Fitting a nanobody to a bacterial PIN domain

A protein surface that mixes greasy and polar groups poses a chemical problem: a binder has to cover the hydrocarbon while replacing the hydrogen bonds to water that the polar groups give up. The site considered here, on a bacterial PIN domain-containing protein, was such a surface. Its helices presented V22, V25, A29 and F31 alongside the amides Q28 and N32, and its loops added the aromatic W19 and F34 and the polar N20 and S21. Every structure and every statement about binding below came from computation, and nothing was measured.

The target sequence: MKFYAVIDTNVIVSALLKWNSVPGVVLQAVFNGFVVPVYNDEILNEYRNVLNRPKFGFSSELISETISQIESLGVMENALETVAEAMPDPKDIVFYSIALSHGKTAETHLVTGNVKHFPANPIVVTPRQMLDILCM

The starting binder, a nanobody of 119 residues: QVQLQESGGGLVQAGGSLRLSCAASGSIDDDYVLGWYRQAPGKLRELVAAILPLGVIIYADSVKGRFTISRDNAKNTVYLQMNSLKAEDTAVYYCNAQRSTPRGMLNYWGQGTQVTVSS

Here is the predicted structure of the unmutated complex.
């Protein structure tokens, strides 16, 4: 069985900072084919921009290989679902919109450590909740 | 370098049980994803069960409640206990060990062991 997920950038950051952690296991589930990442070009560009911030200390090789694996293992969703809800960070809108849009064709979650930044919707899950779903 | 060898397959009647073993020759630490996959003729290989780091265990829906994956670190061995077997469980079962990194994956497969469930 395949699970689809839009993955918030901070989950990837947390995974790369500590591979043996709950966010790390989520990304490992992606790399091993248990979770199919869903993205568009705007999301991939945000991954590049955030992961390249000097404060994280990630090498360019680490960043490019991480994003390349997500691209090769995942699916591009180009349709944007209209989001009526106000959200504190405008950059979060595309993540939620893509998760809603792909959810029309397959069960899709949005995985984030900051669930309060998103509308109250069961598709918005923490990394721990995503692992619990995989184990059900 | 890791080598994996499955054993314990065979012919069993529906409703019966089998225990598959996967012996590893080489060091497997807790950061490996350890799994069992299966492939029936004419079908794609599919996940049966996996142990991820932090003790996270995932089962395919078709085997939940019937199959149990486990590991014995002292014997460097991964097990799949298969109960209440059905005809649709007939397949070649493969052991897999993966260590995921952002740069790529170390990925080892066993040779496979046949499980045949008769009615």
């Amino acid at each position: 069985m395949k699970f689809y997920a839009v993955i918030d950038t901070n989950v990837i950051v947390s995974a790369l900072l500590k591979w043996n952690s709950v966010p790390g296991v989520v990304l490992q589930a992606v790399f091993n084919g248990f979770v199919v990442p869903v993205y568009n070009d705007e999301i991939l560009n945000e991954y590049r921009n955030v992961l390249n911030r000097p404060k994280f200390g990630f090498s360019s090789e680490l960043i490019s290989e991480t994003i390349s694996q997500i691209e090769s293992l995942g699916v591009m969703e180009n349709a944007l679902e209209t989001v009526a809800e106000a959200m504190p960070d405008p950059k979060d809108i595309v993540f939620y919109s893509i998760a809603l849009s792909h959810g029309k064709t397959a069960e899709t979650h949005l995985v984030t450590g900051n669930v309060k930044h998103f509308p109250a919707n069961p598709i918005v899950v923490t990394p721990r909740q995503m692992l619990d779903i995989l184990c059900m | 370098q890791v080598q994996l060898q499955e054993s314990g397959g065979g012919l069993v009647q529906a409703g019966g049980s089998l225990r598959l073993s996967c012996a590893a020759s080489g060091s497997i630490d807790d950061d490996y994803v350890l799994g069992w996959y299966r492939q029936a003729p004419g079908k794609l290989r599919e996940l049966v069960a996996a142990i991820l780091p932090l003790g996270v265990i995932i089962y395919a829906d078709s085997v939940k409640g019937r199959f149990t994956i486990s590991r014995d670190n002292a014997k460097n061995t991964v097990y799949l206990q298969m109960n209440s077997l059905k005809a649709e469980d007939t397949a070649v079962y493969y052991c897999n060990a993966q260590r995921s990194t952002p740069r790529g994956m170390l990925n080892y497969w066993g040779q496979g062991t046949q499980v045949t469930v008769s009615s």

Residues are numbered sequentially along each chain, without an antibody numbering scheme. In the starting model, the binder's CDR2 lay across the target's V25 and F34, while CDR1 reached N20 and CDR3 met W19 and F31. Each variant was made from the best design so far, called the incumbent, and compared with it.

Should L52N be made, the prediction ran, recognition of the target would deteriorate sharply. The binder's L52, in CDR2, had rested against the target's V25, A29 and F34, all nonpolar. With asparagine there, the model could not place the binder reliably, so no new contacts could be read. Asparagine is close to leucine in size, which suggested that polarity was the trouble, since those side chains offer an amide no hydrogen bonds. The starting design remained the incumbent.

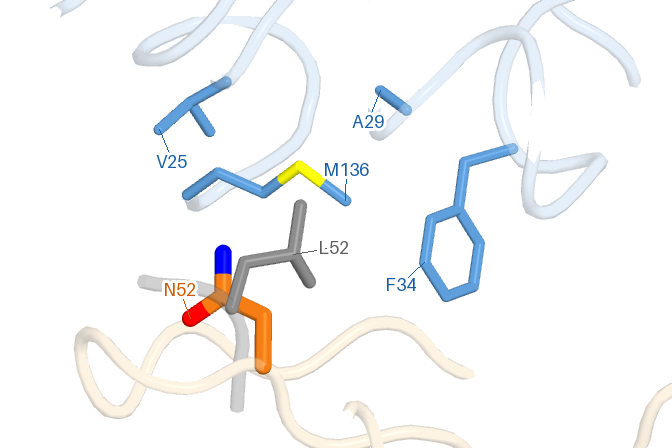
L52N with the target's V25, A29 and F34, drawn like all the close-ups with the old side chain gray, the new one orange and target residues blue. Throughout, dashed lines are the polar contacts of just the one model drawn; the text counts only contacts that most of the models share.

With L54R in place, the target was predicted to be engaged less well than by the incumbent. Leucine at this CDR2 position had touched the target's S21, V22 and V25. Arginine lay against N20 and S21 and left both valines. The binder's P53 gained a contact with N20, but its L52 lost F34. A charged side chain probably made a poor substitute for hydrocarbon over the valines, and the edit was dropped.

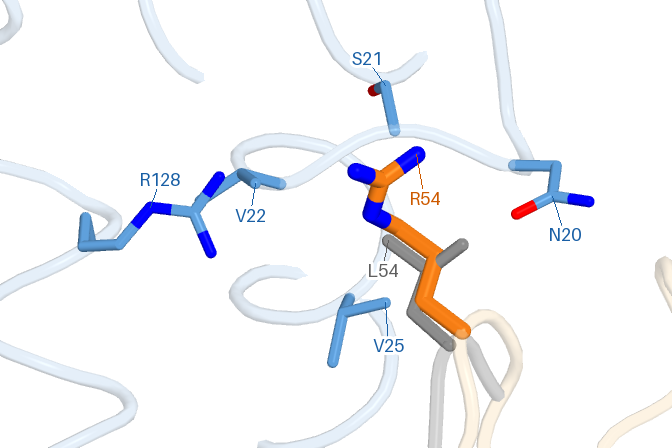
L54R with the target's N20, S21, V22, V25 and R128.

The P53N variant outperformed the incumbent in predicted binding by a large margin. Proline, in CDR2, had sat against the target's V25 and Q28. Asparagine lay against N20 and Q28 and made two hydrogen bonds to Q28, one from its backbone and one from its side chain. Proline has neither a backbone NH nor a polar side chain, so the new pairing plausibly explained the gain. Elsewhere the binder's L52 reached Q28, and the backbones of its D31 and R103 bonded to the target's W19 and S59, respectively. These changes came at the cost of binder contacts with N32, F34 and M136. The variant became the incumbent.

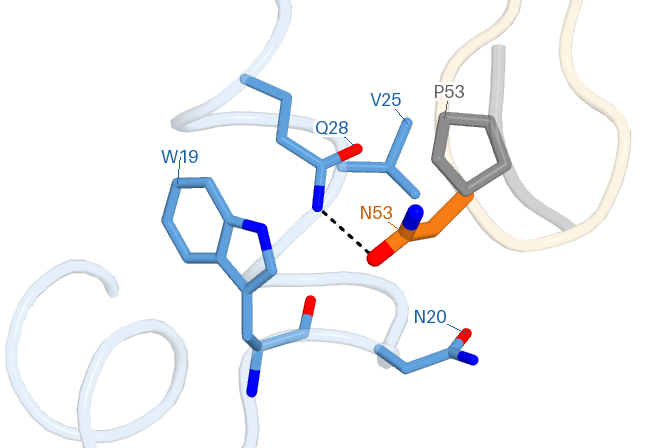
P53N with the target's W19, N20, V25 and Q28.

Consider S100T, which left predicted binding about the same. Serine in CDR3 had leaned on the target's W19, and threonine did likewise, its extra methyl finding no new partner. The hydrogen bond from the binder's D31 backbone to W19 disappeared without evident cost, so its loss alone would be weak grounds for explaining any outcome. S100 was retained.

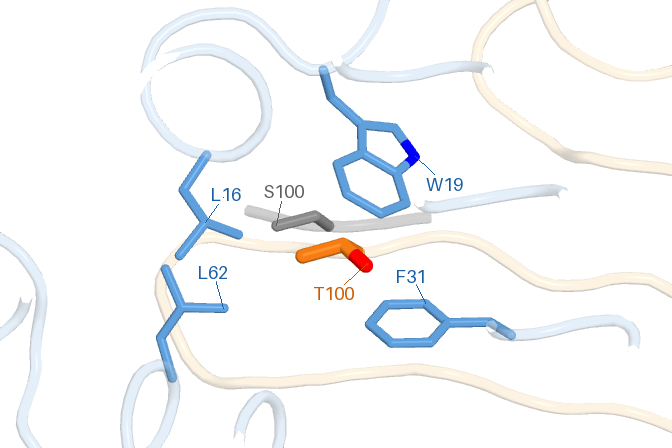
S100T with the target's L16, W19, F31 and L62.

Under L54I, modelled binding was far worse. In this incumbent, the binder's L54 touched the target's N20, S21, V22 and V25. Isoleucine kept all of them and added a backbone hydrogen bond to N20, while the bond from the binder's D31 to W19 was lost. The contacts did not account for so large a fall. Isoleucine branches closer to the backbone than leucine does, and that shape may have fitted poorly. Leucine stayed.

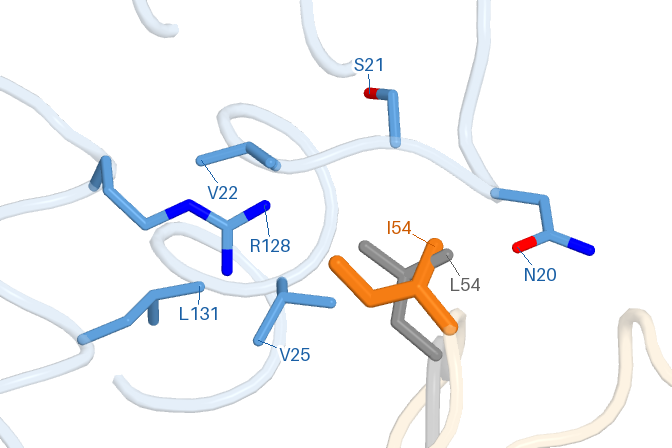
L54I with the target's N20, S21, V22, V25, R128 and L131.

Judged against the incumbent, the Y59P variant's predicted hold on the target was looser. The binder's Y59, at the end of CDR2, only grazed the target's F34, as did the proline, and the one recognizable loss was the bond from the binder's D31 to W19. The contacts thus explained little. Proline restricts the backbone and may have disturbed the strand supporting CDR2. The edit was discarded.

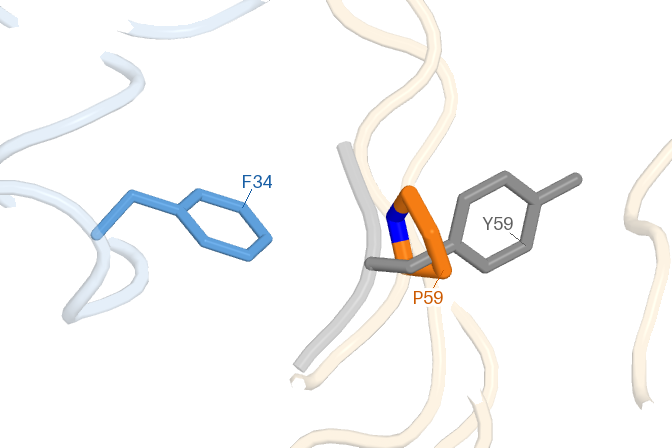
Y59P with the target's F34.

Were R99L made, recognition of the target was expected to improve. Arginine at this CDR3 position had only brushed the target's W19, and leucine did no more. The visible change was nearby, where the binder's V33, in CDR1, came to rest against W19. Replacing a long, charged side chain with a compact nonpolar one may have let the two loops settle around the indole ring. The new incumbent carried both P53N and R99L.

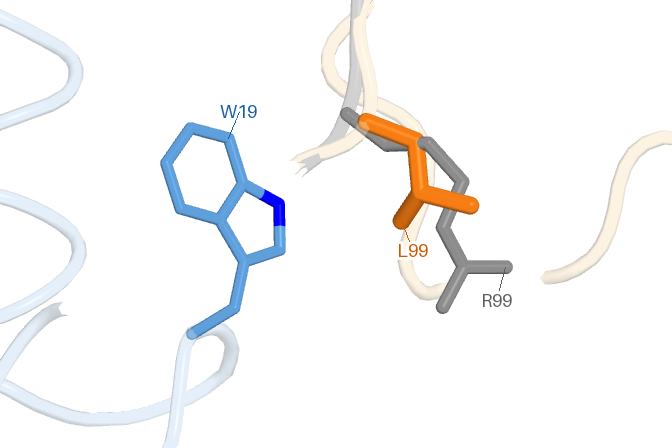
R99L with the target's W19.

With L99F in place, the model had the target engaged less well than by the incumbent. Leucine's light touch on the target's W19 gave way to no consistent contact at all. The binder's V33 and D31 also lost their interactions with W19, and its M105 lost a backbone hydrogen bond to the target's E65. Being nonpolar was evidently not enough. Both arginine and phenylalanine are larger than leucine, and the V33 contact with W19 appeared only with leucine, which suggested limited room. L99 was kept.

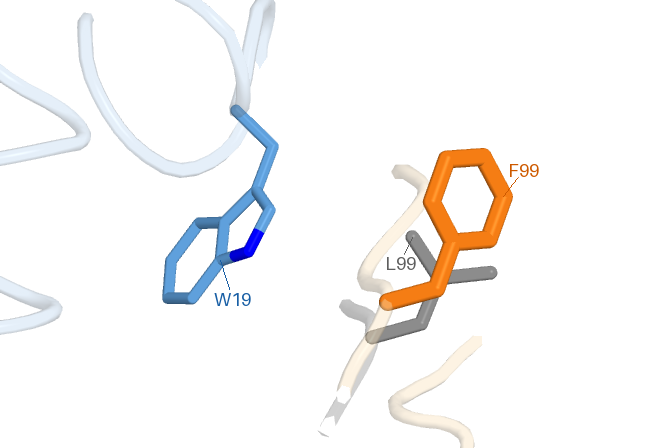
L99F with the target's W19.

The N53P variant, restoring the original residue, underperformed the incumbent in predicted binding. Proline still touched the target's Q28, but lost both hydrogen bonds to it and the contact with N20. The binder shifted, with its V33 moving onto the target's N32 and its A50 and L52 onto F34. Its D31 and V33 let go of W19, and its framework Y37 lost a hydrogen bond to N32. The reversal supported the inference that pairing with Q28 helped set the binder's position, and N53 stayed.

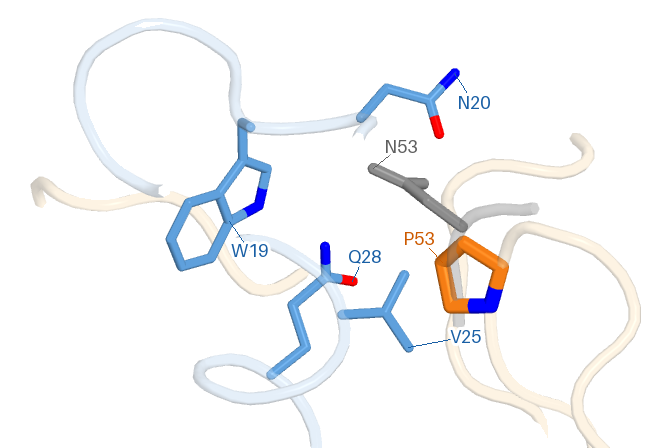
N53P with the target's W19, N20, V25 and Q28.

Consider L54F, which hurt predicted binding badly. Phenylalanine kept leucine's contacts with the target's S21, V22 and V25 and added N20. However, the backbone hydrogen bonds from the binder's D31 to W19 and from its M105 to E65 were lost. A broad, rigid ring may have seated CDR2 less well, although the contacts alone did not explain the size of the drop. The incumbent was unchanged.

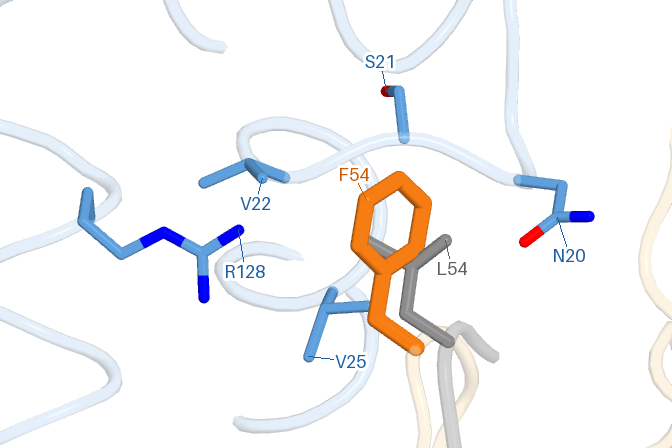
L54F with the target's N20, S21, V22, V25 and R128.

Under L54Y, computed binding was far worse. Tyrosine touched the target's N20, S21 and V22 but gave up leucine's contact with V25. The binder also lost hydrogen bonds from D31 to W19 and from Q98 to N32. A charged residue, an isomer and two aromatics had now all fallen short of leucine, some while still covering both valines. The likeliest reading was that the position required leucine's particular shape as well as its nonpolar character, and L54 remained.

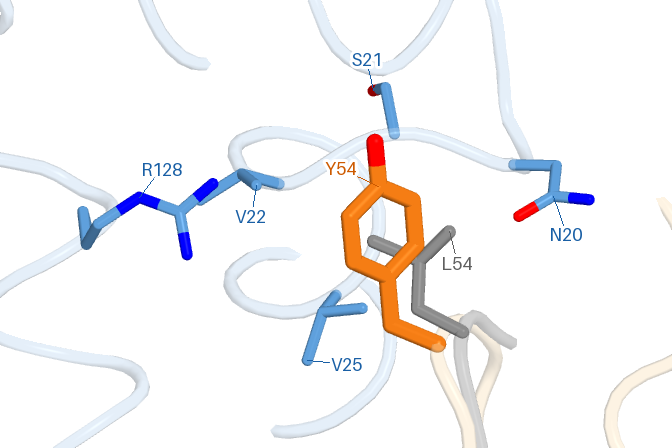
L54Y with the target's N20, S21, V22, V25 and R128.

Set against the incumbent, the N53Y variant's modelled hold on the target was much looser. Tyrosine kept the contacts with the target's N20 and Q28, kept the backbone bond to Q28 and reached W19, but it lost the side-chain bond to Q28. In CDR1, the binder's D31 lost its bonds to both W19 and N20, and V33 came off W19. New contacts from the binder's A50, I58 and M105 to F34, L134 and W19, respectively, did not compensate. The large ring probably crowded CDR1 away from the target's loop, and the edit was dropped.

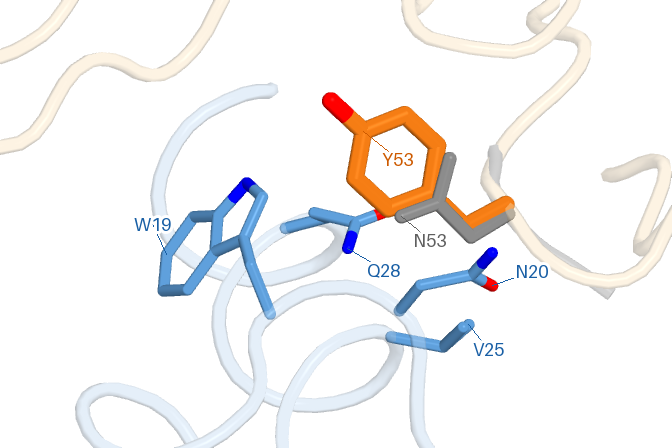
N53Y with the target's W19, N20, V25 and Q28.

Should I58L be made, the prediction was that recognition would continue essentially unaltered. The binder's I58, in CDR2, had rested on the target's F34. Leucine kept that contact and extended to L134 and C135, and the binder's A50 also reached F34. This edge of the site seemed to accept either isomer, and touching more residues brought no evident benefit. I58 was retained.

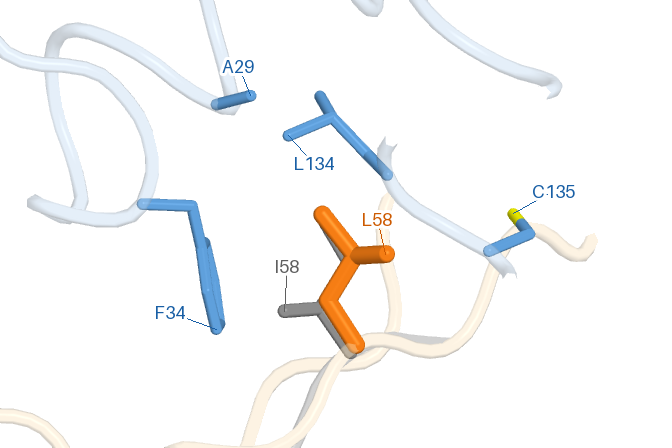
I58L with the target's A29, F34, L134 and C135.

With G104F in place, the target was predicted to be engaged better than by the incumbent. Glycine in CDR3 had been in marginal contact with the target's S59, L62 and E65, and phenylalanine merely skimmed S59 and L62. The binder's P102 gained a contact with the target's F58, whereas its L47 left N32 and F34 and its M105 lost the backbone bond to E65. Direct burial of the ring did not appear to explain the gain. Replacing a flexible glycine may instead have favored a CDR3 conformation that presented P102 to the target. This variant became the incumbent.

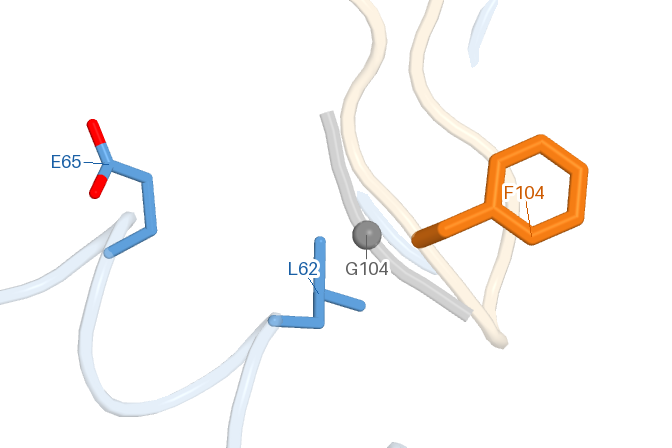
G104F with the target's L62 and E65.

The N53I variant underperformed the incumbent in predicted binding by a wide margin. Isoleucine lay against the target's W19, V25 and Q28 and kept the backbone bond to Q28, but lost the side-chain bond and the contact with N20. The binder shifted, gaining contacts with N32 and F34 while its D31 lost both W19 and N20 and its V33 lost W19. As with tyrosine, the backbone bond was not sufficient. Proline, tyrosine and isoleucine all lacked asparagine's side-chain bond to Q28, which pointed to the small amide as the useful feature. The edit was not kept.

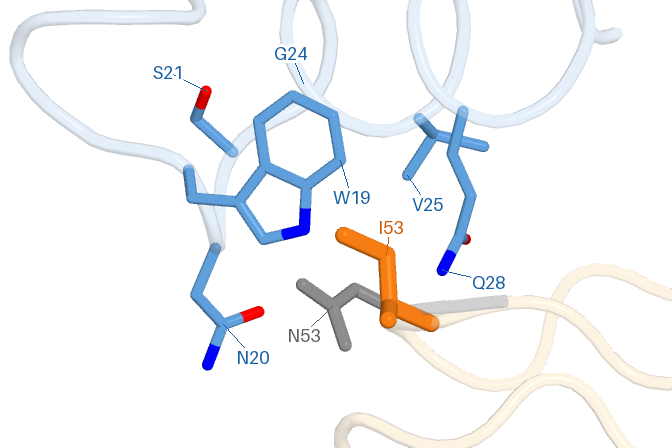
N53I with the target's W19, N20, S21, G24, V25 and Q28.

The best design overall carried P53N, R99L and G104F. It was predicted to bind far better than the starting nanobody, and its interface was modelled with confidence.

The final sequence: QVQLQESGGGLVQAGGSLRLSCAASGSIDDDYVLGWYRQAPGKLRELVAAILNLGVIIYADSVKGRFTISRDNAKNTVYLQMNSLKAEDTAVYYCNAQLSTPRFMLNYWGQGTQVTVSS

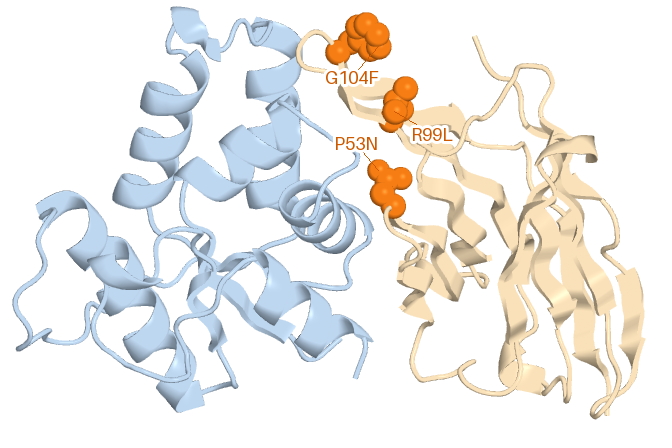
The whole final complex, with the target pale blue, the binder pale orange and the side chains that differ from the start shown as orange spheres.

For this target, the predictions favored a CDR2 that alternated nonpolar and polar side chains: leucine at binder position 52 over the target's V25 and A29, asparagine at 53 bonded to Q28, and leucine at 54 against S21, V22 and V25. Around the target's W19 they favored leucine at 99, with the binder's V33 against the ring and its D31 bonded to W19 and N20. Phenylalanine was preferred to glycine at 104, perhaps for shaping a CDR3 whose P102, R103 and M105 met the target's F58, S59 and the neighboring helix. The binder's Y37 and Q98 supplied hydrogen bonds to the target's N32, although neither was varied.

The predictions tolerated either isoleucine or leucine at binder position 58 and either serine or threonine at 100. They disfavored an amide at 52, proline or bulky hydrophobic residues at 53, every replacement tried at 54, proline at 59, and arginine or phenylalanine at 99. Added contacts with the target's F34 did not accompany any predicted gain. What the predictions favored was a partner for Q28, well-fitted hydrocarbon over the valines and close packing around W19.